# A minibinder for a (2Fe-2S) ferredoxin domain

This site posed a problem of mixed chemistry: nonpolar side chains on a helix and a neighbouring strand lay between a serine-bearing loop and charges of both signs. The target was a (2Fe-2S) ferredoxin domain-containing protein from the PVC group, and the binder had 92 residues. All structures and binding effects here came from computation, not measurement.

Target sequence: MGVKMTICIGSSCFARGNAENVKIVEDFIAQRGLSDELDIELSGGLCTNNCPDGPVVIVNEKIYKHVNADVMQEIMEHYFPRKRIEK

Starting binder: GIMDKDIVKAAMRFVKKKAKSDEFKNLVEKSMNAPGLSDDLLKIVDELADETIDELGADELSDEHKEFAKIVAEQIVRVEKIKTVKEIKKNS

Folding the sequences together gives this model.
Amino acid sequence: MGVKMTICIGSSCFARGNAENVKIVEDFIAQRGLSDELDIELSGGLCTNNCPDGPVVIVNEKIYKHVNADVMQEIMEHYFPRKRIEK
Amino acid sequence: GIMDKDIVKAAMRFVKKKAKSDEFKNLVEKSMNAPGLSDDLLKIVDELADETIDELGADELSDEHKEFAKIVAEQIVRVEKIKTVKEIKKNS
Repeated sequence: MGVKMTICIGSSCFARGNAENVKIVEDFIAQRGLSDELDIELSGGLCTNNCPDGPVVIVNEKIYKHVNADVMQEIMEHYFPRKRIEK
Repeated sequence: GIMDKDIVKAAMRFVKKKAKSDEFKNLVEKSMNAPGLSDDLLKIVDELADETIDELGADELSDEHKEFAKIVAEQIVRVEKIKTVKEIKKNS
């Protein structure tokens, strides 16, 4: 019942941006102990077949386009929000 | 000519084969509590990038293709590290 993420690296137009995004994901799951909560894979293709969409990341069938580092961090916070203390 | 997809296919094959080795698993376990890739894992990335370049023909690849091979190999290794950490923690 975890989150499934596909990071698309099928072209040089995606690879540099998604290199930073993979680092962000790795750091995030290590810092919060989320190793069992994320299934990550790389796609060797262009997931949208459109280089200008890049970097492309797919999470649970939702396609995220133009994923820079700030967007990648926001995606991680969205799927793995910190628990809040109820007041 | 050589296309980005040919480079990705070759790199994935080399990295996934290496990721099944005991050497890779031991290196990951040794460094799994720190972010990023250890120096030993970065050496593995360099070796796999070189194998990818050699398989496709170094004289047939532009400098841009060679740089792409290095970037791709690193990212595949990083993802395989993430998967290996998950397996180690599941089995402990």

The binder met the target through its first and fourth helices. Each variant was compared with the parent sequence, the best design at that point. Residues are the binder's unless marked as the target's.

## Helix 4 and its surroundings

Carrying D4->F/E67->R/K86->E, the binder was predicted to bind worse than the parent sequence. In helix 1, F4 lay against target S12 without the hydrogen bonds of D4. The charge reversals in helix 4 removed salt bridges from E67 to target R16 and from K86 to target D39. Any of these losses could have mattered.

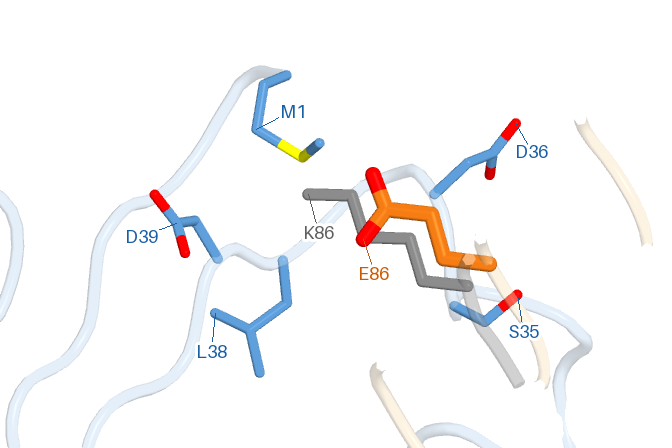
K86->E near target S35, D36 and D39, with the old side chain gray, the new one orange and target residues blue. Only one of the repeated predictions is pictured each time, with dashes for its possible hydrogen bonds; the text counts only contacts that most of the models share.

The change I71->M left the predicted hold neither tighter nor looser. Both side chains rested on target A15 and R16, suggesting that either nonpolar shape suited this spot.

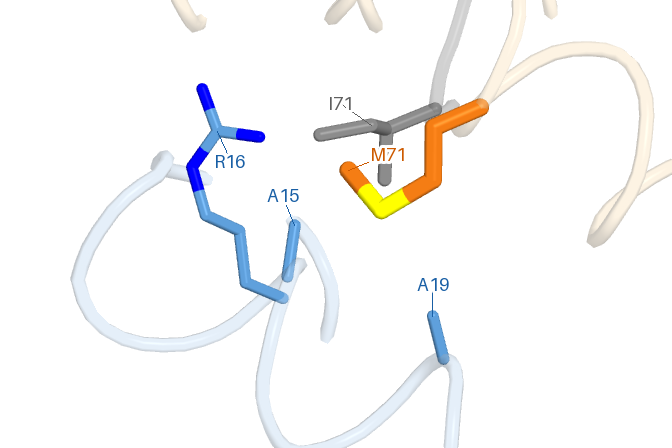
I71->M with target A15, R16 and A19.

K83->R was predicted to be about affinity-neutral. K83 had only grazed target I40 and E41, whereas arginine formed a salt bridge with target D39 and a hydrogen bond to the target I40 backbone. I82 lost its contact with target I29, perhaps offsetting the gain.

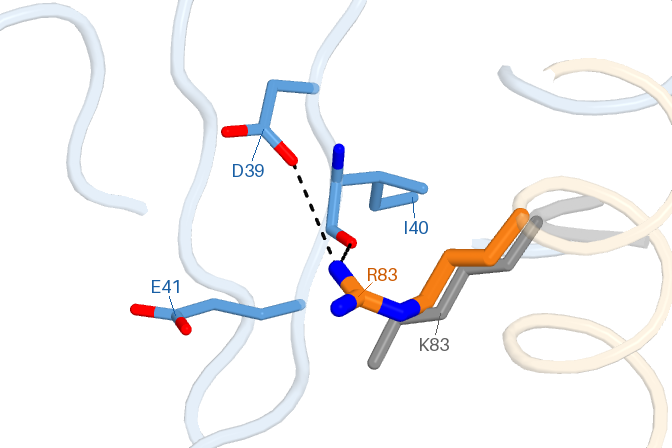
K83->R with target D39, I40 and E41.

With G36->V, the binder was expected to bind much like the parent sequence. This loop glycine had brushed target E26 and D27, and valine found no lasting contact.

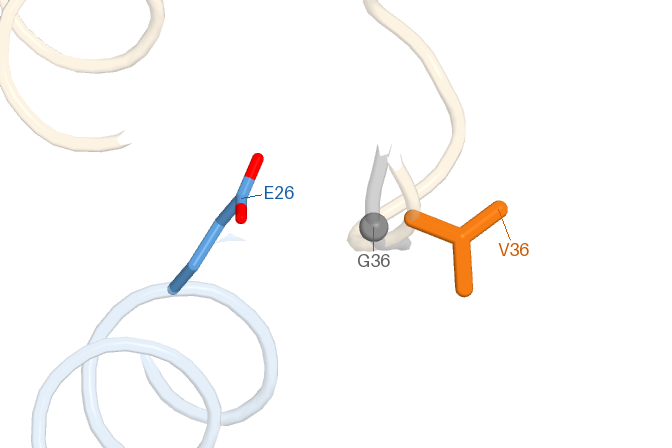
G36->V with target E26.

E29->K tightened the modelled hold and entered the parent sequence. Neither residue at this helix 2 position touched the target consistently. Elsewhere, D4 settled against target S12 and I76 against target I9, while V8 left target G44. The effect may have been indirect, through overall charge or helix positioning.

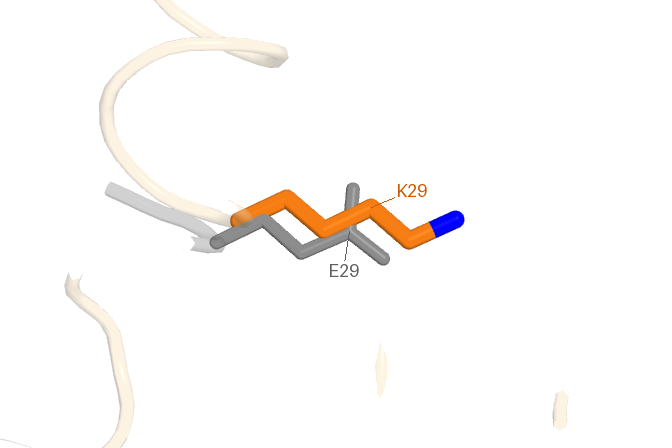
E29->K, with no target residue near enough to draw.

K81->R was predicted to reduce affinity. Both residues formed a salt bridge with target E26. K89 gained a hydrogen bond to target S35, but V8 and I76 lost contact with target I9, and I71 with target A15. The cost may therefore have come from poorer packing elsewhere.

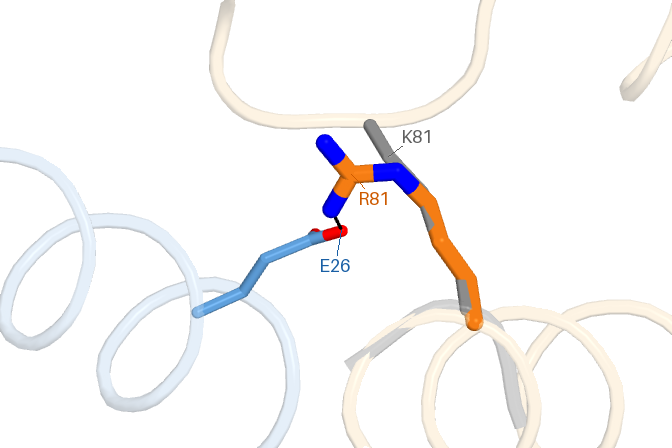
K81->R with target E26.

## The centre of the interface and its flanks

Carrying Q75->M, the binder was predicted to bind far better, and this variant became the parent sequence. Glutamine, midway along helix 4, had rested only on target A19. Methionine also reached target I9, A15 and N18. Its flexible, nonpolar chain probably fitted this largely hydrophobic hollow without burying a polar amide.

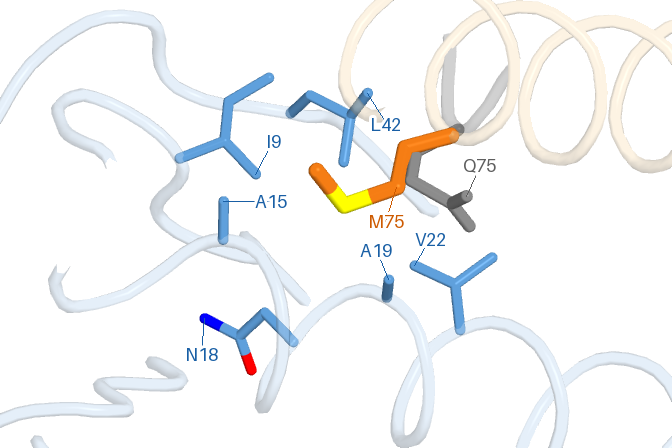
Q75->M with target I9, A15, N18, A19, V22 and L42.

The change F68->A loosened the predicted hold. The ring had covered target S11, S12 and A15, where loop meets helix. Alanine scarcely reached target S12, presumably leaving that surface uncovered.

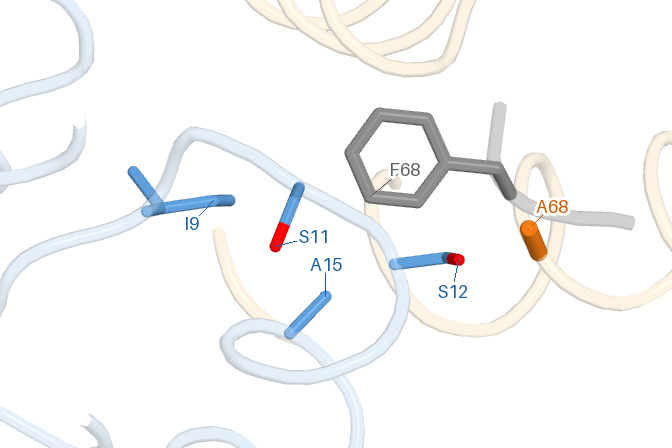
F68->A with target I9, S11, S12 and A15.

K83->F was modelled as affinity-reducing. In this parent sequence, K83 formed a salt bridge with target E41, whereas phenylalanine made no stable contact. K16 also lost its bridge to target E41, and K86 its contact with target D36. Since arginine had been tolerated, positive charge seemed to suit this acidic strand.

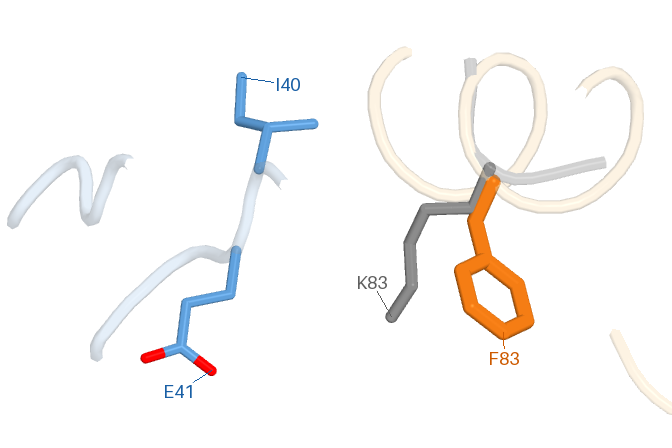
K83->F with target I40 and E41.

With D4->Y/P35->Y/I76->K, the binder was expected to bind worse than the parent sequence. Y4 traded a hydrogen bond to the target S12 backbone for simple packing, and the loop residue Y35 gained contacts with target D27 and A30. K76 still lay against target L42, but put a charge beside that nonpolar residue. V72 gained contact with target I9, and K16 lost its bridge to target E41. No single substitution could be blamed.

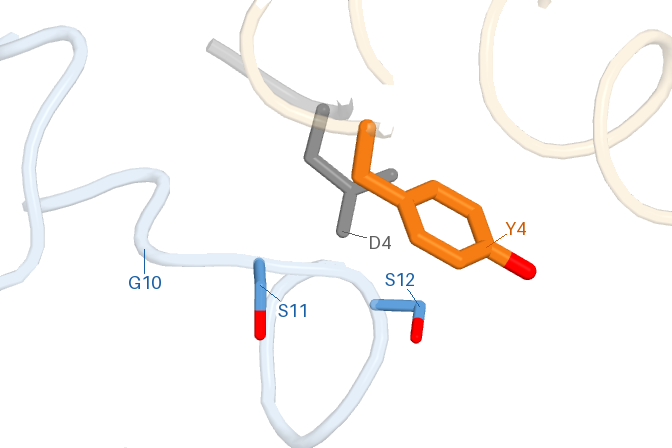
D4->Y with target G10, S11 and S12.

I82->R made the computed hold far looser. Isoleucine had nestled against target E26, I29 and I40. Arginine kept only the last of these and hydrogen-bonded to the backbone of target S35 and L38, while K16 lost its bridge to target E41 and K86 its contact with target D36. The new bonds apparently could not repay the loss of compact hydrophobic packing.

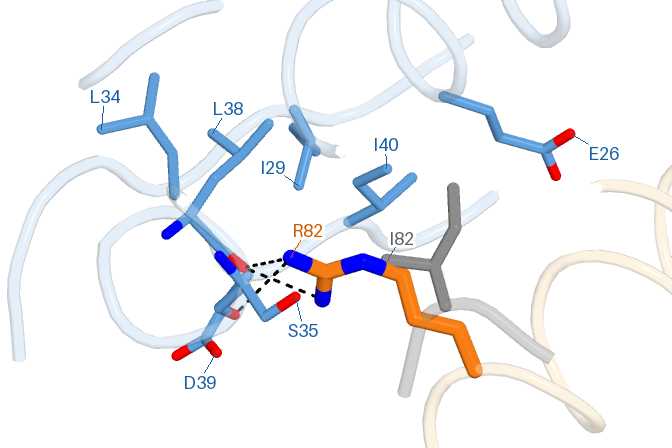
I82->R with target E26, I29, S35, L38 and I40.

M75->F was predicted to reduce affinity sharply. The ring gave up target A15 and reached target I7, V22 and L42, but M12 lost its contact with target L42, and K16 its bridge to target E41. A rigid ring may have crowded its neighbours where methionine could bend to fit, so touching more of the target was no guarantee of improvement.

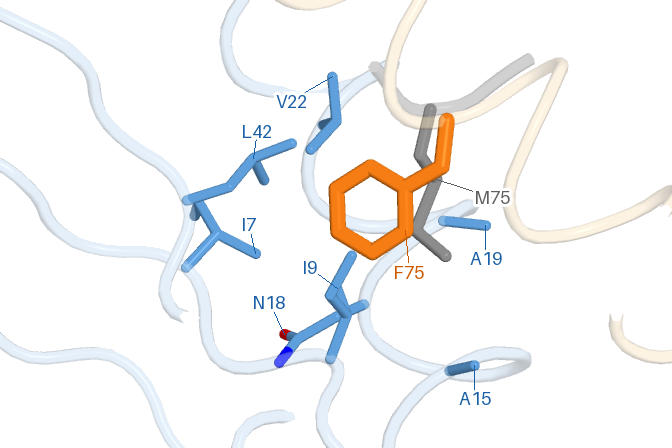
M75->F with target I7, I9, A15, N18, A19, V22 and L42.

## The serine loop and the periphery

Carrying D4->N, the binder was predicted to bind worse than the parent sequence. Aspartate had hydrogen-bonded to the backbone of target S12, whereas asparagine bonded to that residue without the backbone link. A carboxylate is a strong acceptor for backbone NH groups, which may explain why a neutral amide of similar size fell short.

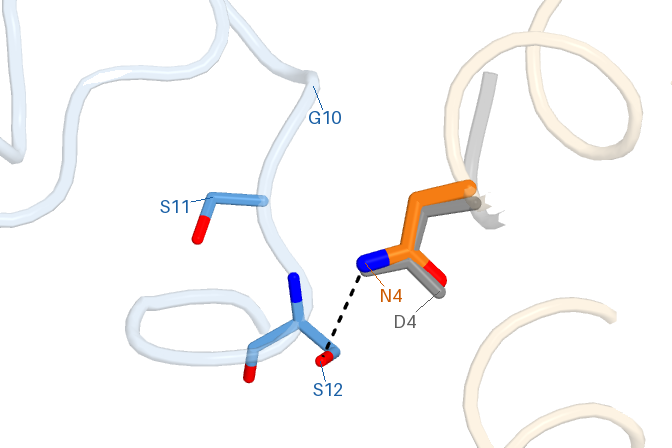
D4->N with target G10, S11 and S12.

The change D6->K loosened the modelled hold. Neither residue at this helix 1 position touched the target steadily, so the contacts offered no explanation. Unlike at position 29, swapping an acid for lysine did not help, which argued against a simple preference for positive charge.

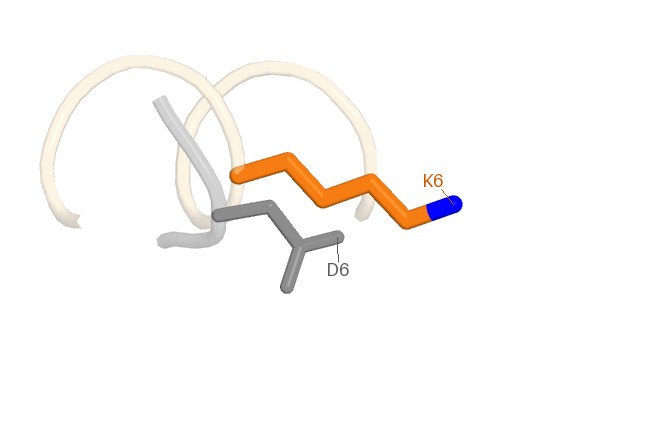
D6->K, with no target residue near enough to draw.

L41->E/H65->Q/E74->D was predicted to enhance affinity, and all three substitutions entered the parent sequence. Position 41 in helix 3 and position 65 in helix 4 had no lasting target contact before or after. D74, like E74, only skimmed target K23. The contacts did not account for the gain, and no substitution could be credited alone.

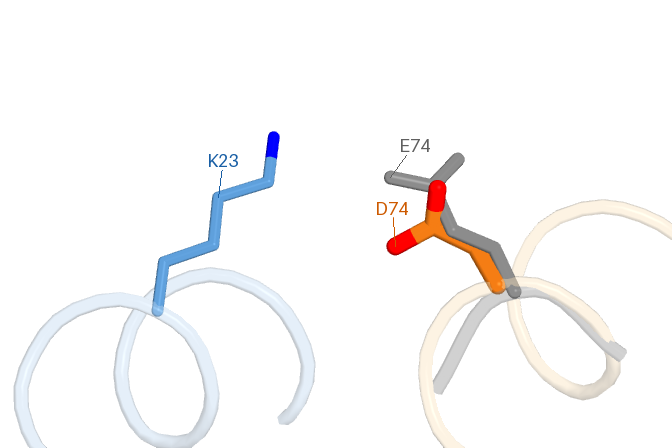
E74->D with target K23.

With E67->G/V72->G/D74->S, the binder was expected to bind worse. G67 lost the salt bridge to target R16, S74 no longer brushed target K23, and position 72 remained marginal to target I9. I76 gained contact with target I9, while M75 left target V22. The missing bridge could have contributed, as could the glycines, which tend to destabilise helices.

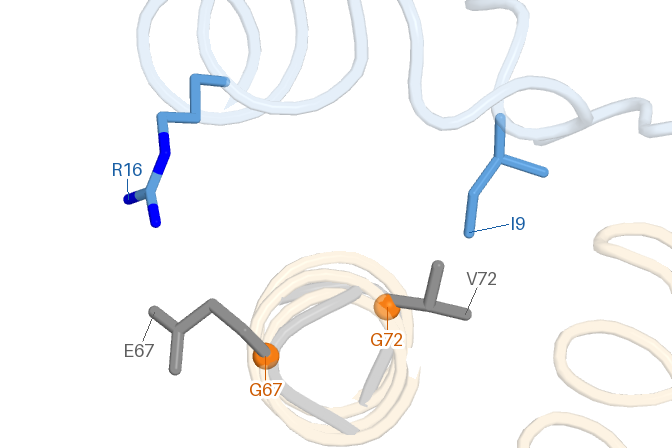
V72->G/E67->G with target I9 and R16.

F68->T made the predicted hold looser. Threonine only grazed target S12 and R16, giving up the ring's coverage of target S11, S12 and A15. Like alanine, it was probably too small to span this surface.

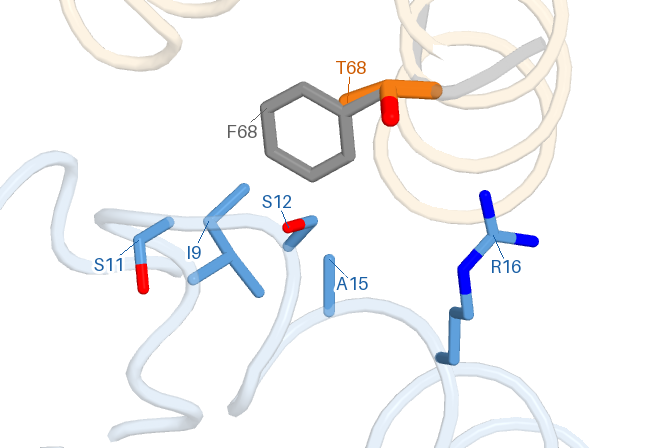
F68->T with target I9, S11, S12, A15 and R16.

D4->N, applied to the updated parent sequence, was again predicted to reduce affinity. D4 had lain against target S11 and S12, hydrogen-bonding to the latter's side chain and backbone. N4 merely skirted target G10, S11 and S12, and a new contact between E67 and target R16 did not compensate. This again pointed to the carboxylate as the useful feature.

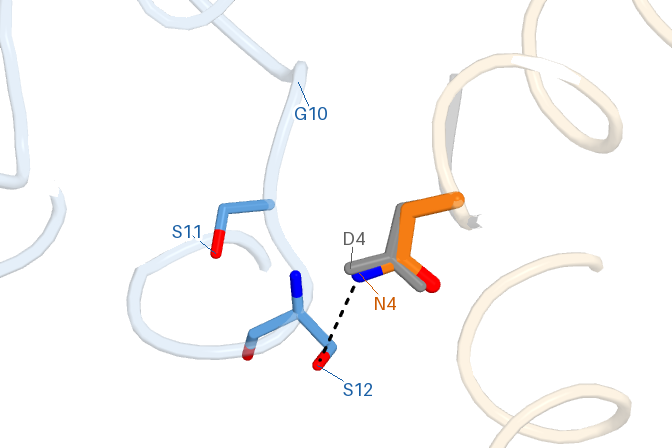
D4->N with target G10, S11 and S12.

## The whole interface

The best design carried E29->K/L41->E/H65->Q/E74->D/Q75->M. It was predicted to bind far better than the starting binder, and its interface was modelled with confidence.

Final binder: GIMDKDIVKAAMRFVKKKAKSDEFKNLVKKSMNAPGLSDDELKIVDELADETIDELGADELSDEQKEFAKIVADMIVRVEKIKTVKEIKKNS

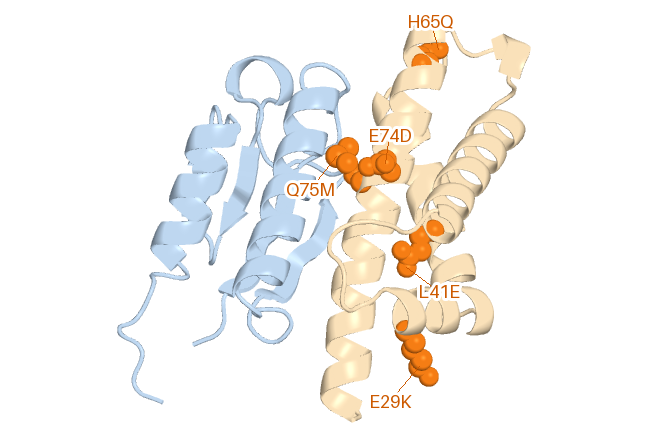
The final complex, with the target pale blue, the binder pale orange and side chains that differ from the start as orange spheres.

The predictions favored a well-fitted nonpolar centre. Position 75 did best with flexible methionine against target I9, N18, A19 and V22. Position 68 preferred a large ring over target S11, S12 and A15, position 82 preferred isoleucine against target I29 and I40, and position 71 accepted isoleucine or methionine. V8, M12, I76 and V79 completed the modelled packing, though none was varied alone.

Around that centre, the predictions favored aspartate at position 4 for the target's serine loop, lysine over arginine at 81, and either of those basic residues at 83. The final model also paired E67 with target R16, R78 with target E26, and K86 with target D39. Variants that broke the bridges at 67 or 86 fared worse, although always with other substitutions present. The choices to avoid, on these predictions, were phenylalanine at 75 or 83, arginine at 82, small side chains at 68, lysine at 6 and loss of the carboxylate at 4.